The target is a WYL domain-containing protein from an unclassified Ruminococcus.

Target sequence: MKNIKGGEVSSVKPPTDEKPQGFVVDVFPPERFEIVTFKIRRYLLDKMIEQLGNTVSSREDFDDPEYAIVRASCGINRQFYLWVMRYGDGLEIVSPKDIRKGFAEELKKVSDKYSDV

Starting binder: MPDREATIEELKEYFFLLLEVHKKNNPELYKSLAENYEEFIDDGVKALKDLVLDAYYDLVNHGIVSDKFGEFEEFVEWIKKQ

Folding the sequences together gives this model.
């Protein structure tokens, strides 16, 4: 698959020197990249753009003005889900639905360790 | 906010016009938007409006389309009339 990213036009590099195709948490390679849609508390917007980089798309949620919608290419792995968790209830994965469900499953694993409280 | 409502059929038409612009310019965004359409099309008018807005703002934020509308109200008026 050919990836079209801005790169050095004047330099010749091995084919494996291409930059990652999205936001990657830590150095661990993701299983895949997906465009993820987040619904976030509006006060988090600047932080999210800072972390997700210049490939992010953002807009208001006009039905829920305390929130913004952010879309970005993200590497999907356990570290990605841990990164989502650091924002608590201020960040929600909307799509794709399999990633939304994958995060909910990670939350359940954590919650189950505290089921006696 | 403008209170005129676009119909489901109008929103579908609008979404696919925007999707065609993505198809040539943004293959990763095109794939994401198309898959989201399949996942959310049956979730009603609000979900379809969200799909249209996602498709539009993806073009604007990725610099594929210059800011066609100066204000959100102009965009909403435009999609309601399309």
């Amino acid at each position: 698959m050919k990836n079209i990213k801005g790169g050095e036009v004047s330099s010749v590099k091995p084919p494996t020197d291409e930059k990652p195709q999205g936001f990657v948490v830590d150095v661990f390679p993701p299983e895949r990249f997906e465009i993820v849609t987040f619904k976030i508390r509006r006060y988090l917007l600047d932080k999210m753009i800072e972390q997700l980089g210049n490939t992010v798309s953002s807009r208001e949620d006009f039905d829920d003005p305390e929130y913004a919608i952010v879309r970005a290419s993200c590497g999907i792995n356990r570290q990605f889900y841990l990164w989502v968790m650091r924002y608590g209830d201020g960040l929600e994965i909307v799509s794709p639905k399999d990633i939304r469900k994958g995060f909910a499953e990670e939350l359940k694993k954590v919650s189950d360790k505290y089921s006696d409280v | 906010m403008p209170d005129r409502e676009a119909t489901i059929e109008e929103l579908k038409e609008y979404f696919f016009l925007l999707l065609e612009v993505h198809k040539k310019n943004n293959p990763e965004l095109y794939k994401s938007l198309a898959e989201n359409y399949e996942e959310f099309i049956d979730d009603g008018v609000k979900a379809l409006k969200d799909l249209v807005l996602d498709a539009y703002y993806d073009l604007v934020n990725h610099g594929i389309v210059s800011d066609k509308f100066g204000e959100f109200e102009e965009f909403v008026e435009w999609i309601k009339k399309q």

All structures and binding changes here are computed predictions, with no measurement to confirm them.

Trial 1. True or false: E28D changes predicted binding very little compared with the parent (the best design so far).

Result: True. In the binder's helix 2, glutamate and the shorter aspartate both only graze target I35. The starting design remains the parent.

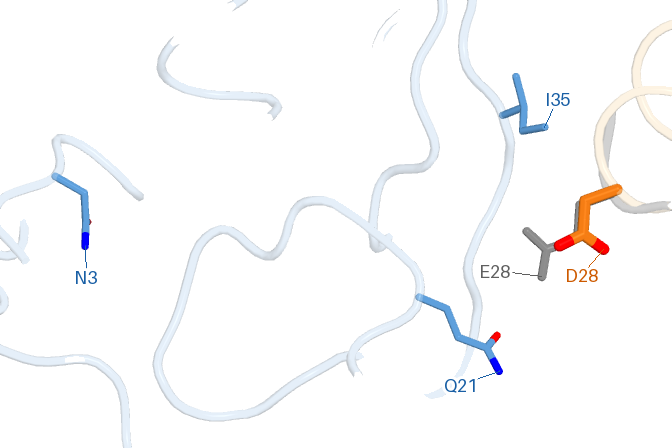
E28D near target Q21 and I35; in close-ups, old side chains are gray, new ones orange and target residues blue. Each close-up shows one of several predicted models, with close polar atoms joined by dashes; the text goes by what most predictions agree on, which may be fewer bonds.

Trial 2. In which direction, if any, does predicted binding move with E35D and L59S?

Result: Upward. Binder E35, in helix 2, sits near the like-charged target E34, whereas D35 has no steady contact, so shortening it may ease repulsion. Binder position 59, in helix 3, makes no lasting contact either way. Neither replacement is tested alone, and both pass into the new parent.

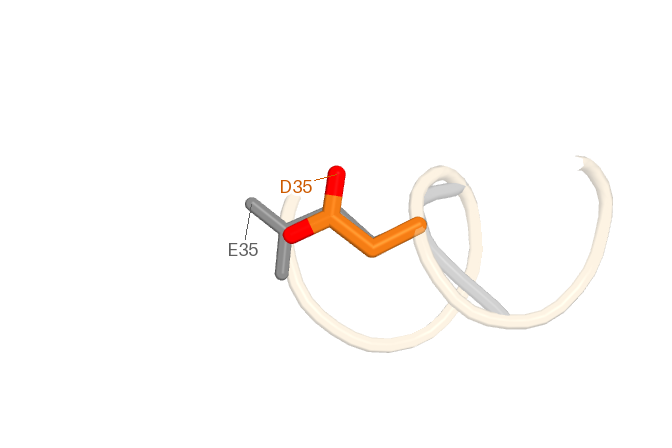
E35D, with no target residue close enough to draw.

Trial 3. Which is predicted to bind more tightly, the D54F variant or the parent?

Result: The parent, by a wide margin. Binder D54, in helix 3, forms a salt bridge with target R59 and rests against target R71. The variant cannot be placed reliably on the target, probably because a bulky, uncharged ring is a poor substitute for an acid between arginines.

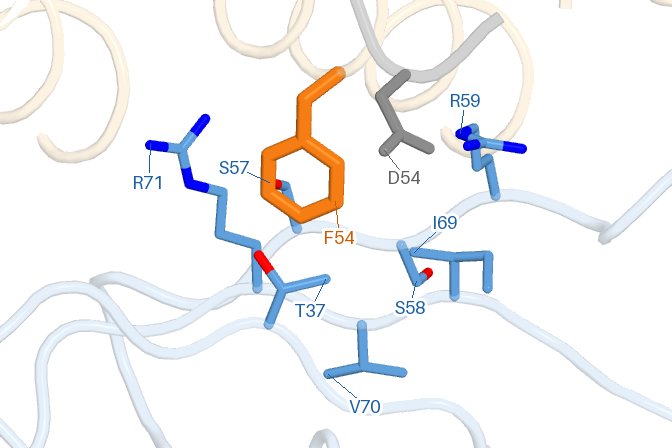
D54F with target S57, R59 and R71.

Trial 4. What happens to predicted affinity when L53S is introduced?

Result: It falls, and the parent stays. In helix 3, binder L53 lies against target R59 and F62, but serine reaches only R59. Binder N61 also shifts its hydrogen bond from the target backbone at S58 to V56, which binder L29 and D58 now touch. These gains apparently cannot replace the hydrophobic contact with F62.

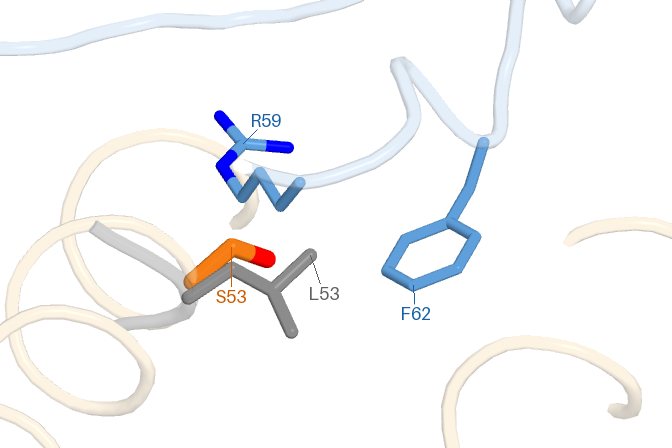
L53S with target R59 and F62.

Trial 5. True or false: L29M with D58E would boost predicted affinity.

Result: False; it drops sharply, and the pair is discarded. In helix 2, binder M29 touches target I35 as leucine does. In helix 3, binder E58 keeps aspartate's hydrogen bond to target S57 and salt bridge with R71. The binder shifts, perhaps to accommodate longer side chains, but the contacts alone do not explain the loss.

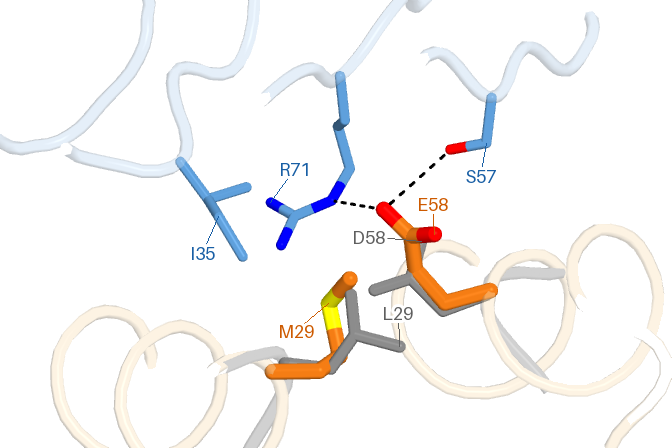
L29M and D58E with target I35, S57 and R71.

Trial 6. True or false: L29Y with D50W leaves predicted binding nearly unchanged.

Result: False; it deteriorates greatly, and no dependable binding position emerges. In the parent, binder L29 meets target I35, while D50, in helix 3, pairs with target R59 despite the nearby acidic D61. Tryptophan cannot make that salt bridge, and either new ring could crowd the interface. The parent stands.

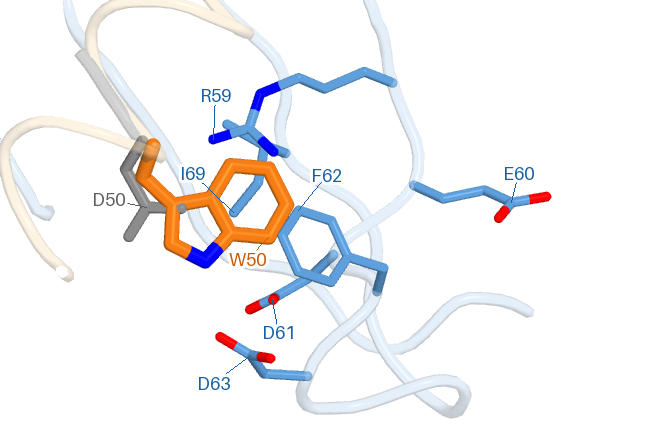
D50W with target R59, D61, F62 and D63.

Trial 7. For K46Q, what is the direction of any predicted change in binding?

Result: Steeply downward, so lysine stays. Binder K46, in helix 3, lies against target D63 and forms a salt bridge with it. Neutral glutamine offers only a hydrogen bond, and the binder moves. The charge pair may help hold it in position.

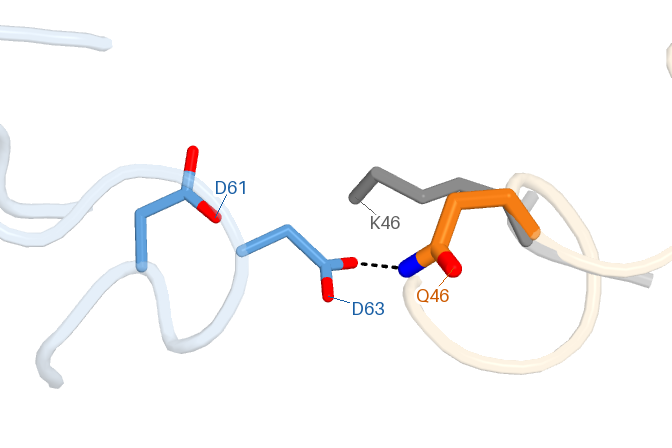
K46Q with target D61 and D63.

Trial 8. Is the parent or the variant with L33K, D43E and Y57L expected to bind more tightly?

Result: The parent, by far; the variant's placement is uncertain. Binder L33, in helix 2, brushes target R71, loop residue D43 pairs with target K97, and Y57, in helix 3, lies against target R59. A lysine near arginine, a longer acid or a lost aromatic face could each be responsible.

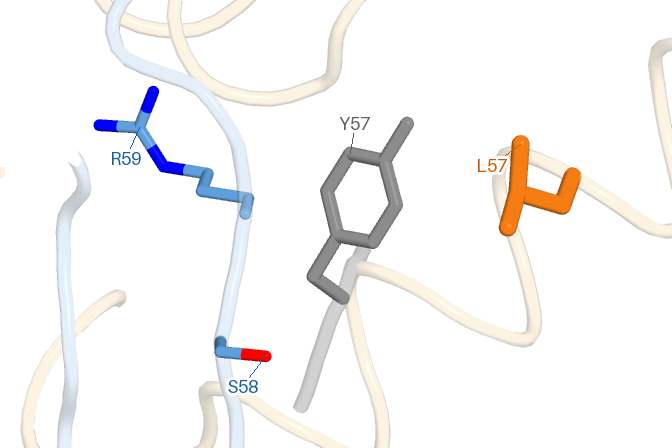
Y57L with target S58 and R59.

Trial 9. What do N26A and L33E do to predicted affinity?

Result: It falls steeply, with no trustworthy complex, and neither is kept. Binder N26, in a loop, has no steady target contact, and L33 only skims target R71. An acid might seem suited to that arginine, so the contacts do not explain this. Either original residue may support the binder's own fold.

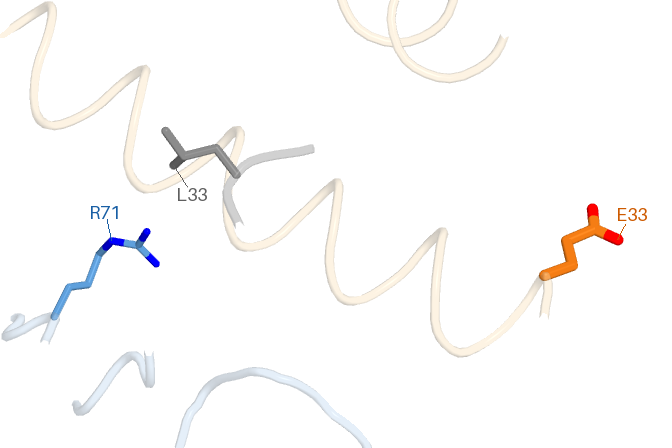
L33E with target R71.

Trial 10. True or false: E28W, L29H and D58R together would raise predicted affinity.

Result: False; it plunges, leaving the binding position unresolved and the parent in place. In this parent, binder E28 and L29 both contact target I35, and E28 also hydrogen-bonds to S73. The new rings may fit poorly there, while arginine at binder position 58 would face target R71 with a like charge.

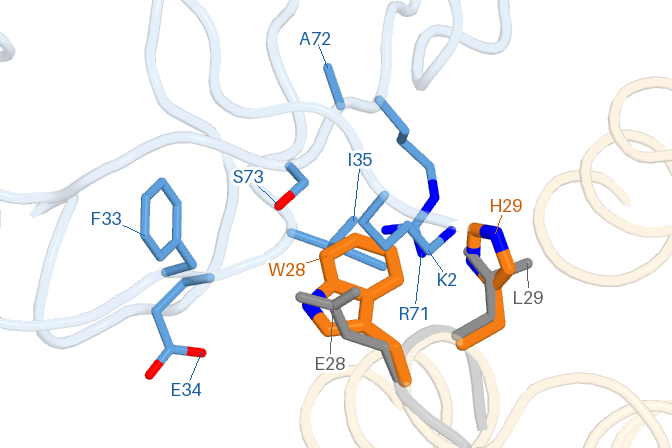
E28W and L29H with target I35, R71 and S73.

Trial 11. True or false: E28L with D58E makes little difference to predicted binding.

Result: False; it is much weaker, and both are dropped. Binder L28 still touches target I35 but loses the hydrogen bond to S73. Binder E58 again preserves the contacts with target S57 and R71. Sharing D58E with trial 5 casts suspicion on the longer acid, though it is never tested alone.

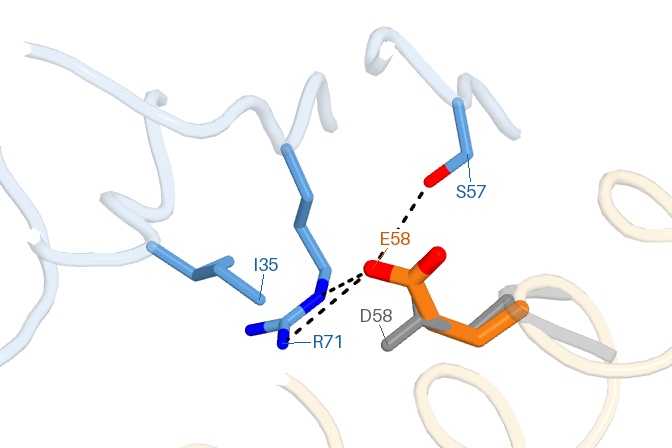
D58E with target I35, S57 and R71.

Trial 12. Which way, if at all, do L33I and D58S move predicted binding?

Result: Far downward, without a reliable model of the complex. Serine cannot reproduce the salt bridge from binder D58 to target R71, and isoleucine's branching near the backbone may disturb helix 2. Their effects cannot be separated, and the parent is retained.

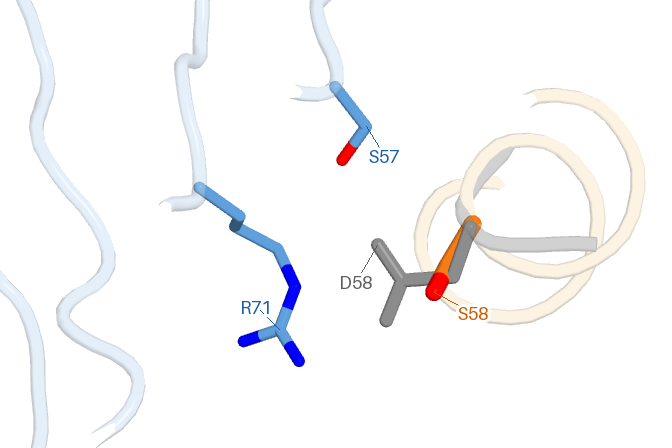
D58S with target S57 and R71.

Trial 13. Which has tighter predicted binding, the parent or the variant with E13K, P27Q and D35R?

Result: The variant, which becomes the parent. Where binder D35 has no steady partner, R35 forms salt bridges with target E34 and D98 and rests on P96. A long, positive side chain suits this acidic patch and plausibly drives the gain. Binder positions 13 (helix 1) and 27 (helix 2) lack steady contacts before and after, but could contribute indirectly.

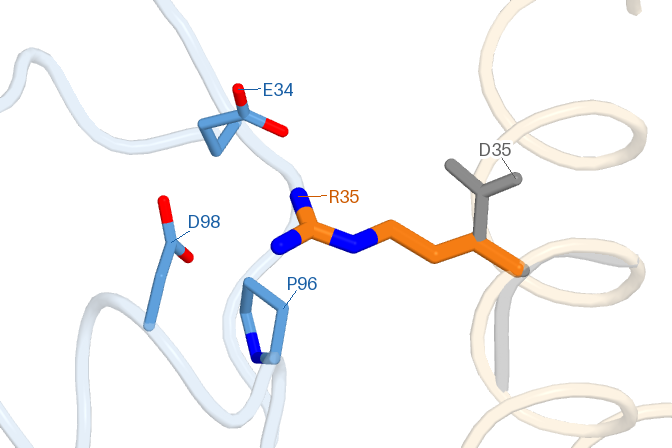
D35R with target E34, P96 and D98.

Trial 14. How does predicted affinity respond to S32E, L33H and N61H?

Result: It drops heavily, and the variant has no convincing placement, so the parent stays. Binder S32, in helix 2 beside L33, touches target I35 and hydrogen-bonds to R71. Binder N61, in helix 3, contacts target S57 and hydrogen-bonds to the S58 backbone. Larger side chains may not fit these polar sites, though L33H could also matter.

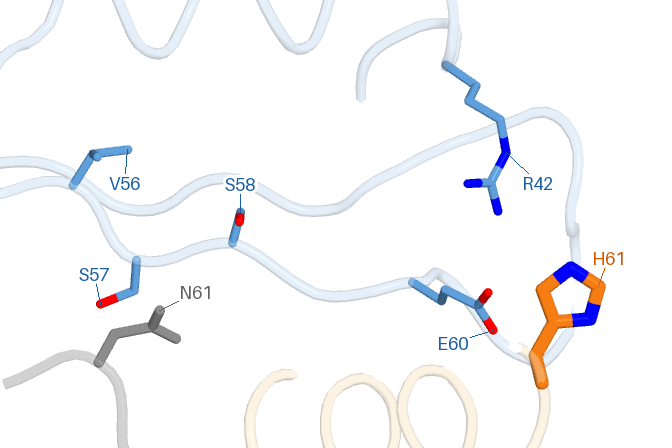
N61H with target V56, S57 and S58.

Trial 15. True or false: L29D, E39Y and F40Y would strengthen predicted binding.

Result: False; it weakens greatly, the binding position is doubtful, and none is kept. L29D puts a charge where the binder meets hydrophobic target I35. Further along helix 2, binder E39 makes backbone-involving hydrogen bonds with target K97, and F40 lies against S95 and K97. Either tyrosine might disrupt that fit.

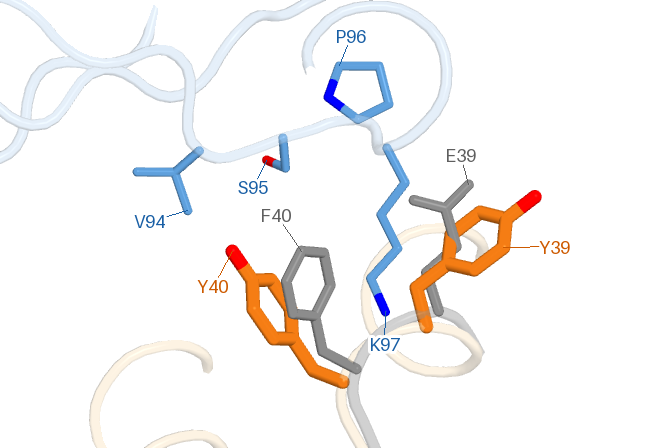
E39Y and F40Y with target V94, S95, P96 and K97.

Trial 16. True or false: K46E barely alters predicted binding.

Result: False; it deteriorates, and lysine is retained. The salt bridge to target D63 gives way to like charges side by side. Binder L53 also loses target F62, and binder N61 loses its bond to the S58 backbone. This supports a positive residue here, although charge alone cannot explain why K46Q costs more against its own parent.

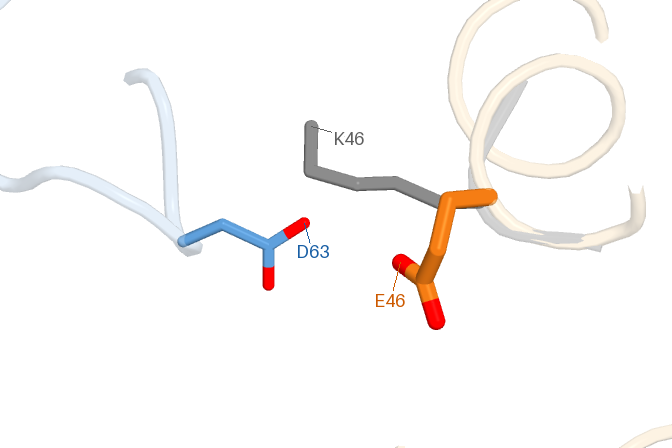
K46E with target D63.

Trial 17. In which direction, if any, does E73K shift predicted binding?

Result: Upward, and the variant becomes the parent. Binder position 73, in helix 4, has no steady target contact as glutamate or lysine, so direct contacts offer no explanation. Reducing the binder's negative charge may have an indirect effect.

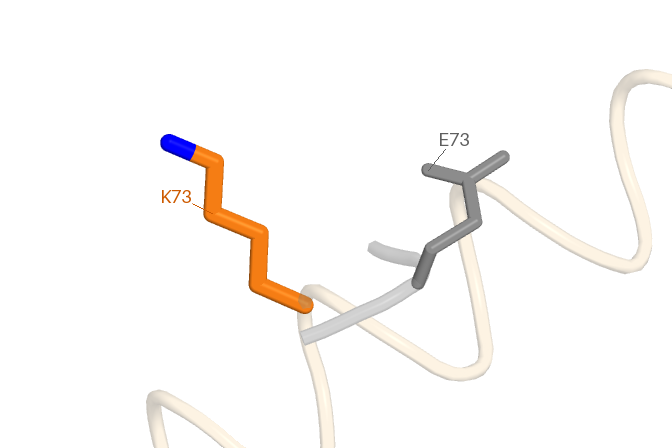
E73K, with no target residue close enough to draw.

Trial 18. Is tighter binding predicted for the parent or for the variant with E39N and K80Y?

Result: For the parent. Binder N39 still touches target K97 and bonds to it through its own backbone, but loses glutamate's hydrogen bond to the K97 backbone. In helix 4, binder Y80 keeps lysine's contact with target F62 and adds a hydrogen bond to the E60 backbone. Binder K46 and K49 also reach F62, while N61 loses its bond to target S58. The lost hydrogen bonds may outweigh the additions.

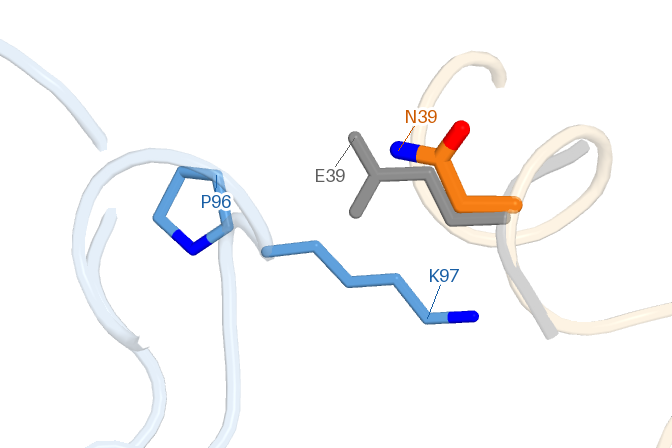
E39N with target P96 and K97.

The best design comes from trial 17. It carries E13K, P27Q, E35R (by way of aspartate), L59S and E73K, and is predicted to bind far better than the start, with a confidently modelled interface.

Final binder: MPDREATIEELKKYFFLLLEVHKKNNQELYKSLARNYEEFIDDGVKALKDLVLDAYYDSVNHGIVSDKFGEFKEFVEWIKKQ

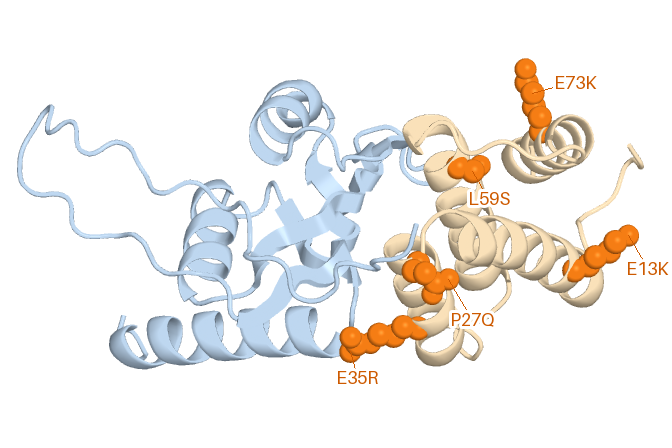
The final complex, with the target pale blue, the binder pale orange and side chains that differ from the start as orange spheres.

The predictions favor a binder whose helices 2 and 3 match the target's charges. In helix 3, that means aspartates at 50 and 54 for target R59, aspartate at 58 for R71 and S57, and lysine at 46 for D63. Binder L53 supplies hydrophobic contact with target F62, Y57 covers R59, and polar N61 and H62 meet the target from T55 to S58.

In helix 2, the favored design keeps E28, L29 and a small S32 around target I35. Arginine at 35 pairs with target D98, N36 hydrogen-bonds to S95, and E39, F40 and loop residue D43 surround K97.

The clearest things to avoid, according to the predictions, are a neutral or acidic residue at binder position 46, a small polar one at 53 and an aromatic ring at 54. Every variant altering L29, L33 or D58 also fares far worse, but always with other replacements, so those warnings are less certain.